Nanobody design against a HicA-related protein

The target was a HicA-related toxin-antitoxin protein from Hyphomicrobiales.

Target sequence: MPLPGEDAGAPVPMSSKRLEKMRTNPRNDWTIEDIVKVCRDLGMNCHRPSSGSHYTVSSGFLVGALTVPYKRPIKPVYIRQLVSLADAHVRASSGGAGE

Starting nanobody, numbered sequentially along the chain: DVQLVESGGGLVQAGGSLRVSCAASGRISSTYTIGWFRQAPGKEREFVAAITLDLGLTYYADSVKGRFTISRDSAKNTVYLQMNSLKPEDTAVYYCAADKGNYITKSSRDDTYFYWGQGTQVTVSS

Backbone model:
Amino acid sequence: MPLPGEDAGAPVPMSSKRLEKMRTNPRNDWTIEDIVKVCRDLGMNCHRPSSGSHYTVSSGFLVGALTVPYKRPIKPVYIRQLVSLADAHVRASSGGAGE
Amino acid sequence: DVQLVESGGGLVQAGGSLRVSCAASGRISSTYTIGWFRQAPGKEREFVAAITLDLGLTYYADSVKGRFTISRDSAKNTVYLQMNSLKPEDTAVYYCAADKGNYITKSSRDDTYFYWGQGTQVTVSS
Repeated sequence: MPLPGEDAGAPVPMSSKRLEKMRTNPRNDWTIEDIVKVCRDLGMNCHRPSSGSHYTVSSGFLVGALTVPYKRPIKPVYIRQLVSLADAHVRASSGGAGE
Repeated sequence: DVQLVESGGGLVQAGGSLRVSCAASGRISSTYTIGWFRQAPGKEREFVAAITLDLGLTYYADSVKGRFTISRDSAKNTVYLQMNSLKPEDTAVYYCAADKGNYITKSSRDDTYFYWGQGTQVTVSS
């Protein structure tokens, strides 16, 4: 393995270890900063409106968006919705790009 | 499992209208997206339109914008594609498909959709 303890697969900007932890444990104490980091890892947009208590998560490859209240802890329903959005984003970007 | 059955195809004159239907049954969830695809002989299957079942978000291929309207009747678990101003190049087998997710992929690729109907033929004569 070129890097000790690391997956030696191709560097893929469309992966997130944090997302996988969210998938397996959506009831954990997740914060909006965790969501922001997932968006950065995967190339999704994460936007805070100038007013209001919600963040908007979206993808350039998808129609639609997820609106997430930023109150900690983020309720599991929003974590599961984020995972669903992220999975659709990764499929849309890699399936299309691979051709 | 989800089953999708298309109906309403047929022969129509250019400039005419036709409505095709997609009846969904089985373990369908309000978080699914229903899409219409079409395939003409000798061509690759192409995206036509999609709607999210929960939010009602819609998306159309450029070639059908302004002519086709996708809608749903949640009481009947049915999605409709109203096709107006039909052209001979709209001739194809029209397929209904379902994706697990409340989002619509903007690409024309069909590889994100898990469930497919058997298709209904639409023929537009000049």

All structures and binding outcomes described here were computed, and none was measured.

Trial 1 made I104S and T105D in the binder's CDR3, and the calculation disfavored the pair. The mutations removed a hydrophobic side chain and added a negative charge, but neither design had a reliable placement on the target, so contacts could not explain the result.

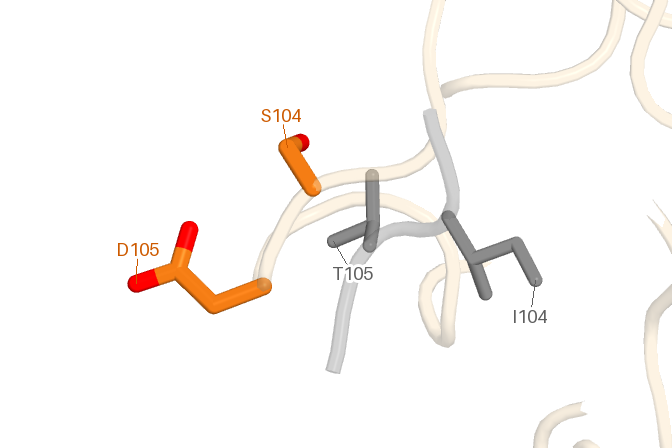
I104S and T105D, the old binder overlaid on the new pose, with old side chains gray, new ones orange, and no target residue (otherwise blue) near enough to draw. In every panel, a dashed line is a polar contact in that particular model; some don't hold up in repeat predictions, and the text doesn't count them.

Trial 2 tried Y103N, also in CDR3, and was expected to reduce affinity. A small polar amide replaced an aromatic ring, though the pose remained too uncertain to interpret. The starting design stayed the incumbent.

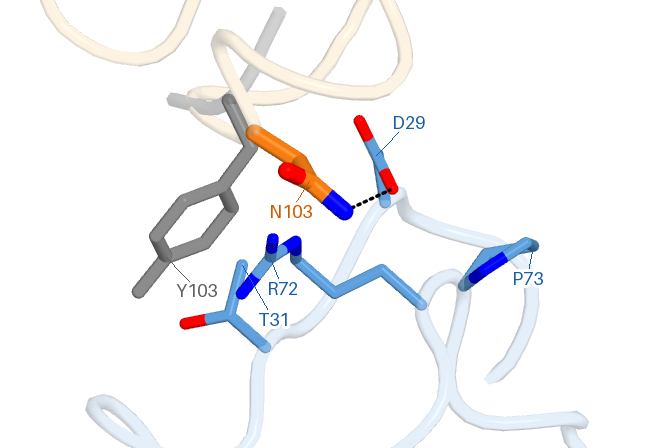
Y103N, the old binder overlaid on the new pose, with target D29, T31, R72 and P73.

Trial 3 combined T105R and S108G in CDR3, and the resulting design was expected to be a stronger binder. It became the incumbent, now with a defined pose. Binder R105 lay against helical target A92 and hydrogen-bonded to its backbone, while G108 made no lasting contact. Arginine's long stem and donor-rich tip suit that role, although the glycine may also have helped by freeing the loop.

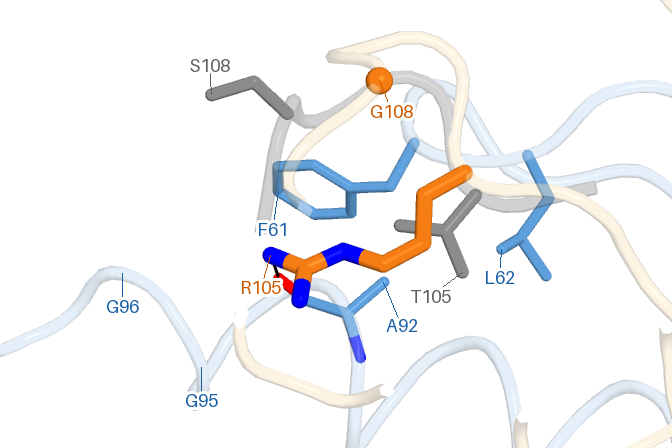
T105R and S108G with target F61, L62, A92, G95 and G96.

Trial 4 changed CDR2 with D54L, L55F and L57Y. The calculation favored the set, and it was carried forward. Binder L57 had only grazed target V63 and G64, whereas Y57 rested on G64 and hydrogen-bonded to the backbone of A65. Glycine leaves the main chain exposed, which plausibly suits a flat ring. Binder positions 54 and 55, previously without steady contacts, now brushed target Q81. Binder Y103 also gained packing on target A65, and binder K106 a hydrogen bond to the backbone of target G60.

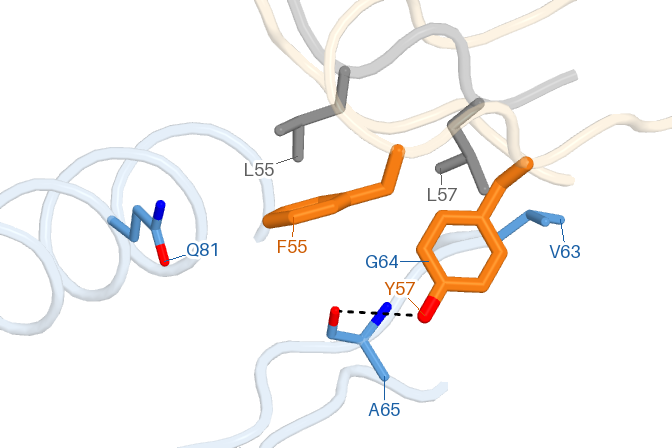
L57Y and L55F with target V63, G64, A65 and Q81.

Trial 5 introduced Y103F and S107D in CDR3, which together were expected to enhance affinity and were kept. Binder F103 covered the same target residues as the tyrosine had: L62, G64, A65 and L85. Losing a hydroxyl may have suited this largely nonpolar patch. Binder D107, unlike the serine, lightly touched target G96, and the two contributions could not be separated.

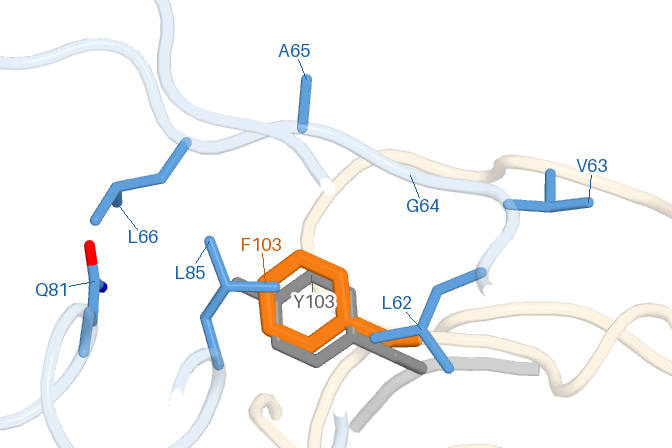
Y103F with target L62, G64, A65 and L85.

Trial 6 made S30D in CDR1, T52S in CDR2, and D99F and N102L in CDR3. By the model, this design was more likely to bind, and it became the incumbent. Only binder position 102 engaged the target: asparagine had skimmed V63, while leucine packed on helical Q81, whose stem offers nonpolar surface. Binder Y57 showed its bond to the target A65 backbone again, and binder T112 lost its packing on target R91. The other mutations could have acted through loop shape.

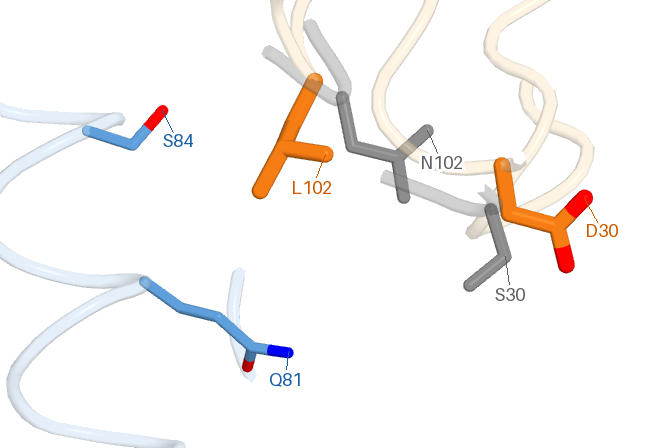
N102L and S30D with target Q81 and S84.

Trial 7 made the single mutation F103W, which was expected to give a stronger binder and was retained. The phenylalanine had been lying on target L62, G64 and L85. Tryptophan kept L62 and L85, gave up G64, and reached A65, strand residue L66, and helical S84 and A88, hydrogen-bonding to S84. Its larger ring apparently filled the space between loop and helix while its NH supplied a donor. Packing on target Q81 also passed from binder L102 to F55.

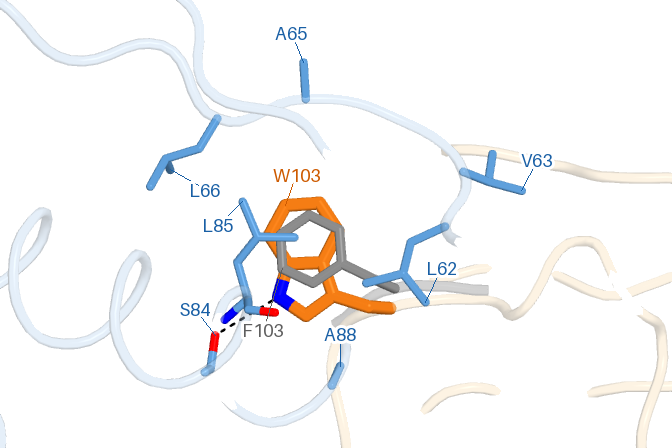
F103W with target L62, A65, L66, S84, L85 and A88.

Trial 8 paired L102Y with R109N in CDR3 and left predicted affinity about the same, so the incumbent stood. Binder Y102 packed on target S84, which leucine had only brushed, and binder F55 gained contact with target L66. Binder N109, however, lost the arginine's hydrogen bond to the backbone of target G95. The gains and the loss may have cancelled, or all may have been minor.

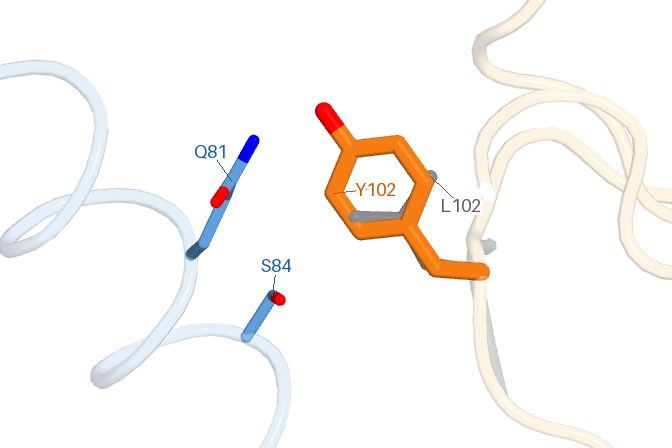
L102Y with target Q81 and S84.

Trial 9 tried L54S, F55Y, Y59H and L102V, a combination the calculation disfavored and that was dropped. Binder S54 and V102 lost their light touch on target Q81, and Y55 only grazed Q81 and L66 where phenylalanine had packed on Q81. Binder H59 still lay on target V63. Binder W103 exchanged target A65 for G64, while binder K106 and R109 gained contacts with target G60 and G96, respectively. Thinner nonpolar cover around Q81 was one plausible cause.

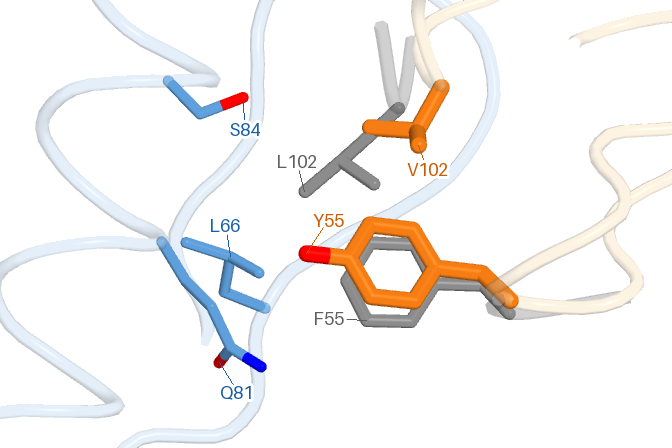
F55Y and L102V with target L66, Q81 and S84.

Trial 10 made L102M alone, with no appreciable change in predicted binding, and the incumbent was kept. The flexible methionine packed on target Q81, where leucine had merely skimmed Q81 and S84. Closer contact at this position evidently added little.

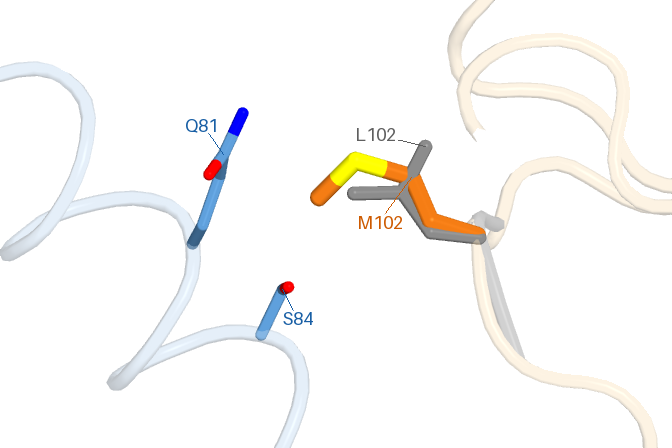
L102M with target Q81 and S84.

Trial 11 brought in W103Y and K106Y, and the design was expected to be a much weaker binder. It was discarded. Binder Y103 held target L62, S84 and L85 but lost A65, L66, A88 and the hydrogen bond to S84. Binder Y106 preserved the lysine's main-chain bond with target F61 and its packing on F61, L62 and V63, adding G60. The contacts pointed to the loss of tryptophan, although removing the lysine's charge could also have mattered.

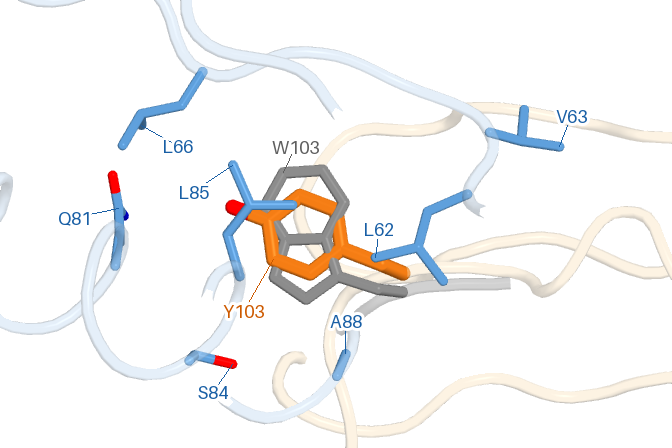
W103Y with target L62, L66, S84, L85 and A88.

Trial 12 combined Y57A, R105S and K106R. By the model it was far less likely to bind, and the incumbent remained. Binder A57 lost the packing on target G64 and the bond to A65, only grazing V63. Binder S105 no longer reached target A92 and just brushed F61 and L62. Binder R106 kept the lysine's contacts and added a hydrogen bond to the target L62 backbone, so the two shortened side chains seemed the likelier cause.

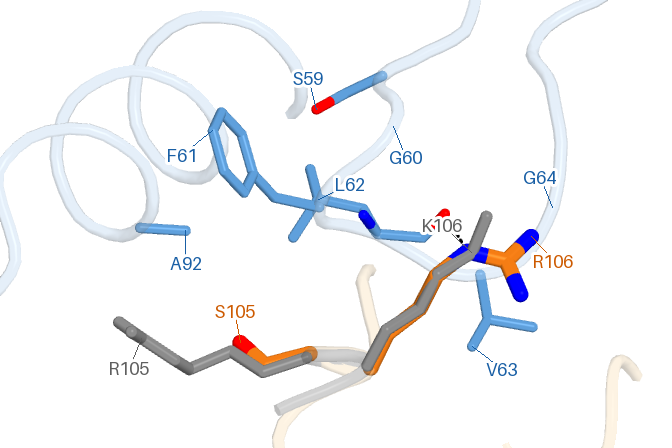
K106R and R105S with target F61, L62, V63 and A92.

Trial 13 made L54I and R105K, which were expected to reduce affinity and were not kept. Binder I54 brushed target Q81 just as leucine had. Binder K105 retained packing on target A92 and added L62, and binder L102 settled against target S84. The contacts did not account for the decline.

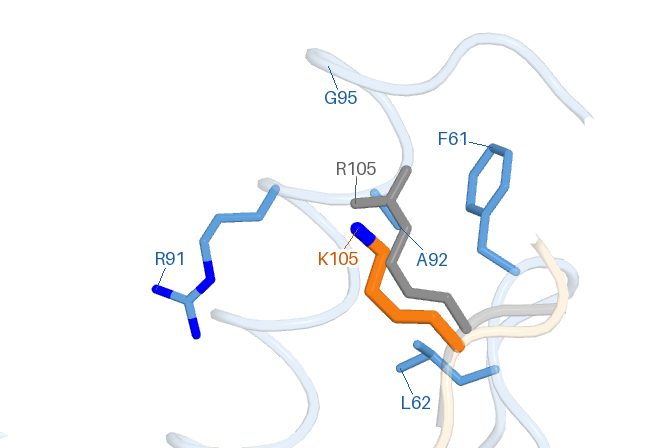
R105K with target F61, L62, R91 and A92.

Trial 14 tried D30S, T31D, L54R and W103F. The calculation disfavored them, leaving the incumbent in place. Binder positions 30 and 31 still had no steady contact, and R54 only skimmed target Q81. Binder F103 picked up target G64 but surrendered L66, A88 and S84, including the hydrogen bond. Binder L102 gained packing on target Q81, and binder K106 gained packing and a hydrogen bond at target G60. The result agreed with the preference for tryptophan isolated in trial 7.

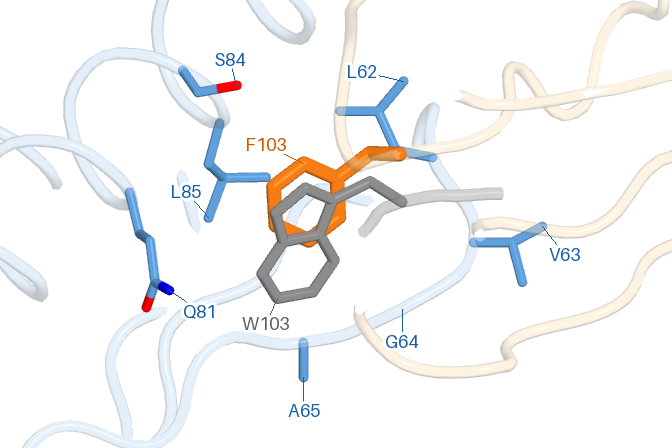
W103F with target L62, G64, A65, S84 and L85.

Trial 15 introduced Y57D, Y59F and K106R, and predicted affinity was essentially unchanged, so the incumbent stayed. Binder D57 lost the bond to target A65 and only brushed V63 and G64. Binder F59 packed on target V63 as tyrosine had, and binder R106 again added a bond to the target L62 backbone. Tyrosine at 57 was thus replaceable in this setting, which hinted that R105S mattered in trial 12, though the accompanying mutations differed.

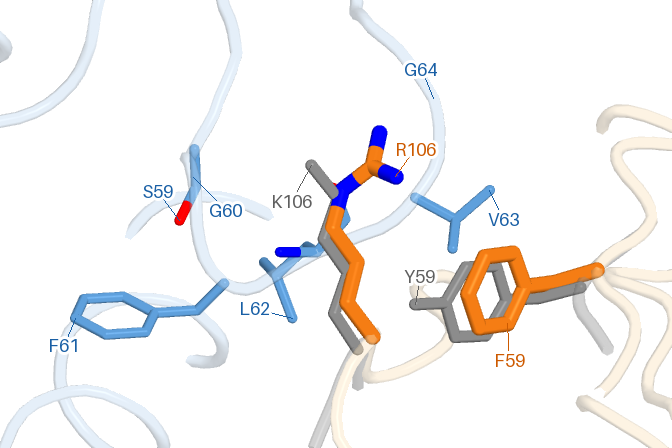
K106R and Y59F with target F61, L62 and V63.

Trial 16 made Y57H, T58W and W103S, and was expected to reduce affinity greatly. Binder H57 preserved the packing on target G64 and the bond to A65, adding packing on A65, while W58 grazed target V63 as threonine had. Binder S103 retained only target L62. Binder F55 and L102 gained packing on target L85 and S84, respectively, but probably could not replace the missing indole.

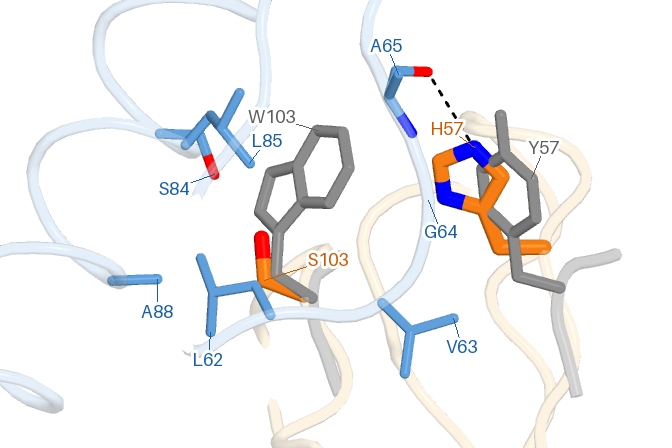
W103S and Y57H with target L62, G64, A65, S84, L85 and A88.

The best design was therefore the one from trial 7. It had a confidently modelled interface and was expected to be a far stronger binder than the start.

Final sequence: DVQLVESGGGLVQAGGSLRVSCAASGRISDTYTIGWFRQAPGKEREFVAAISLLFGYTYYADSVKGRFTISRDSAKNTVYLQMNSLKPEDTAVYYCAAFKGLWIRKDGRDDTYFYWGQGTQVTVSS

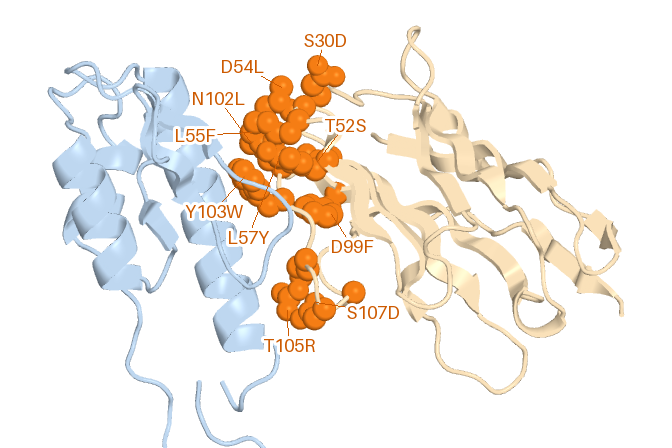
The final complex, with the target pale blue, the binder pale orange, and side chains that differ from the start as orange spheres.

For this target, the predictions favored above all a tryptophan at binder position 103, spanning target L62, A65, L66, L85 and A88 and hydrogen-bonding to S84. Beside it, binder I104 and K106 paired main chain to main chain with target V63 and F61 and packed along that loop. Arginine also appeared acceptable at 106. Binder R105 lay on target A92, with arginine tentatively preferred over lysine or serine. Binder R109 reached the target G95 backbone but was not shown to be essential.

In CDR2, the favored design placed aromatic rings at 55, 57 and 59, against target Q81, G64 and V63, respectively, although 57 and 59 tolerated some change. Binder position 102 accepted leucine or methionine about equally. The predictions argued most clearly against a smaller side chain at 103 and, from combined mutations only, against shortening 105 or replacing the leucine at 54.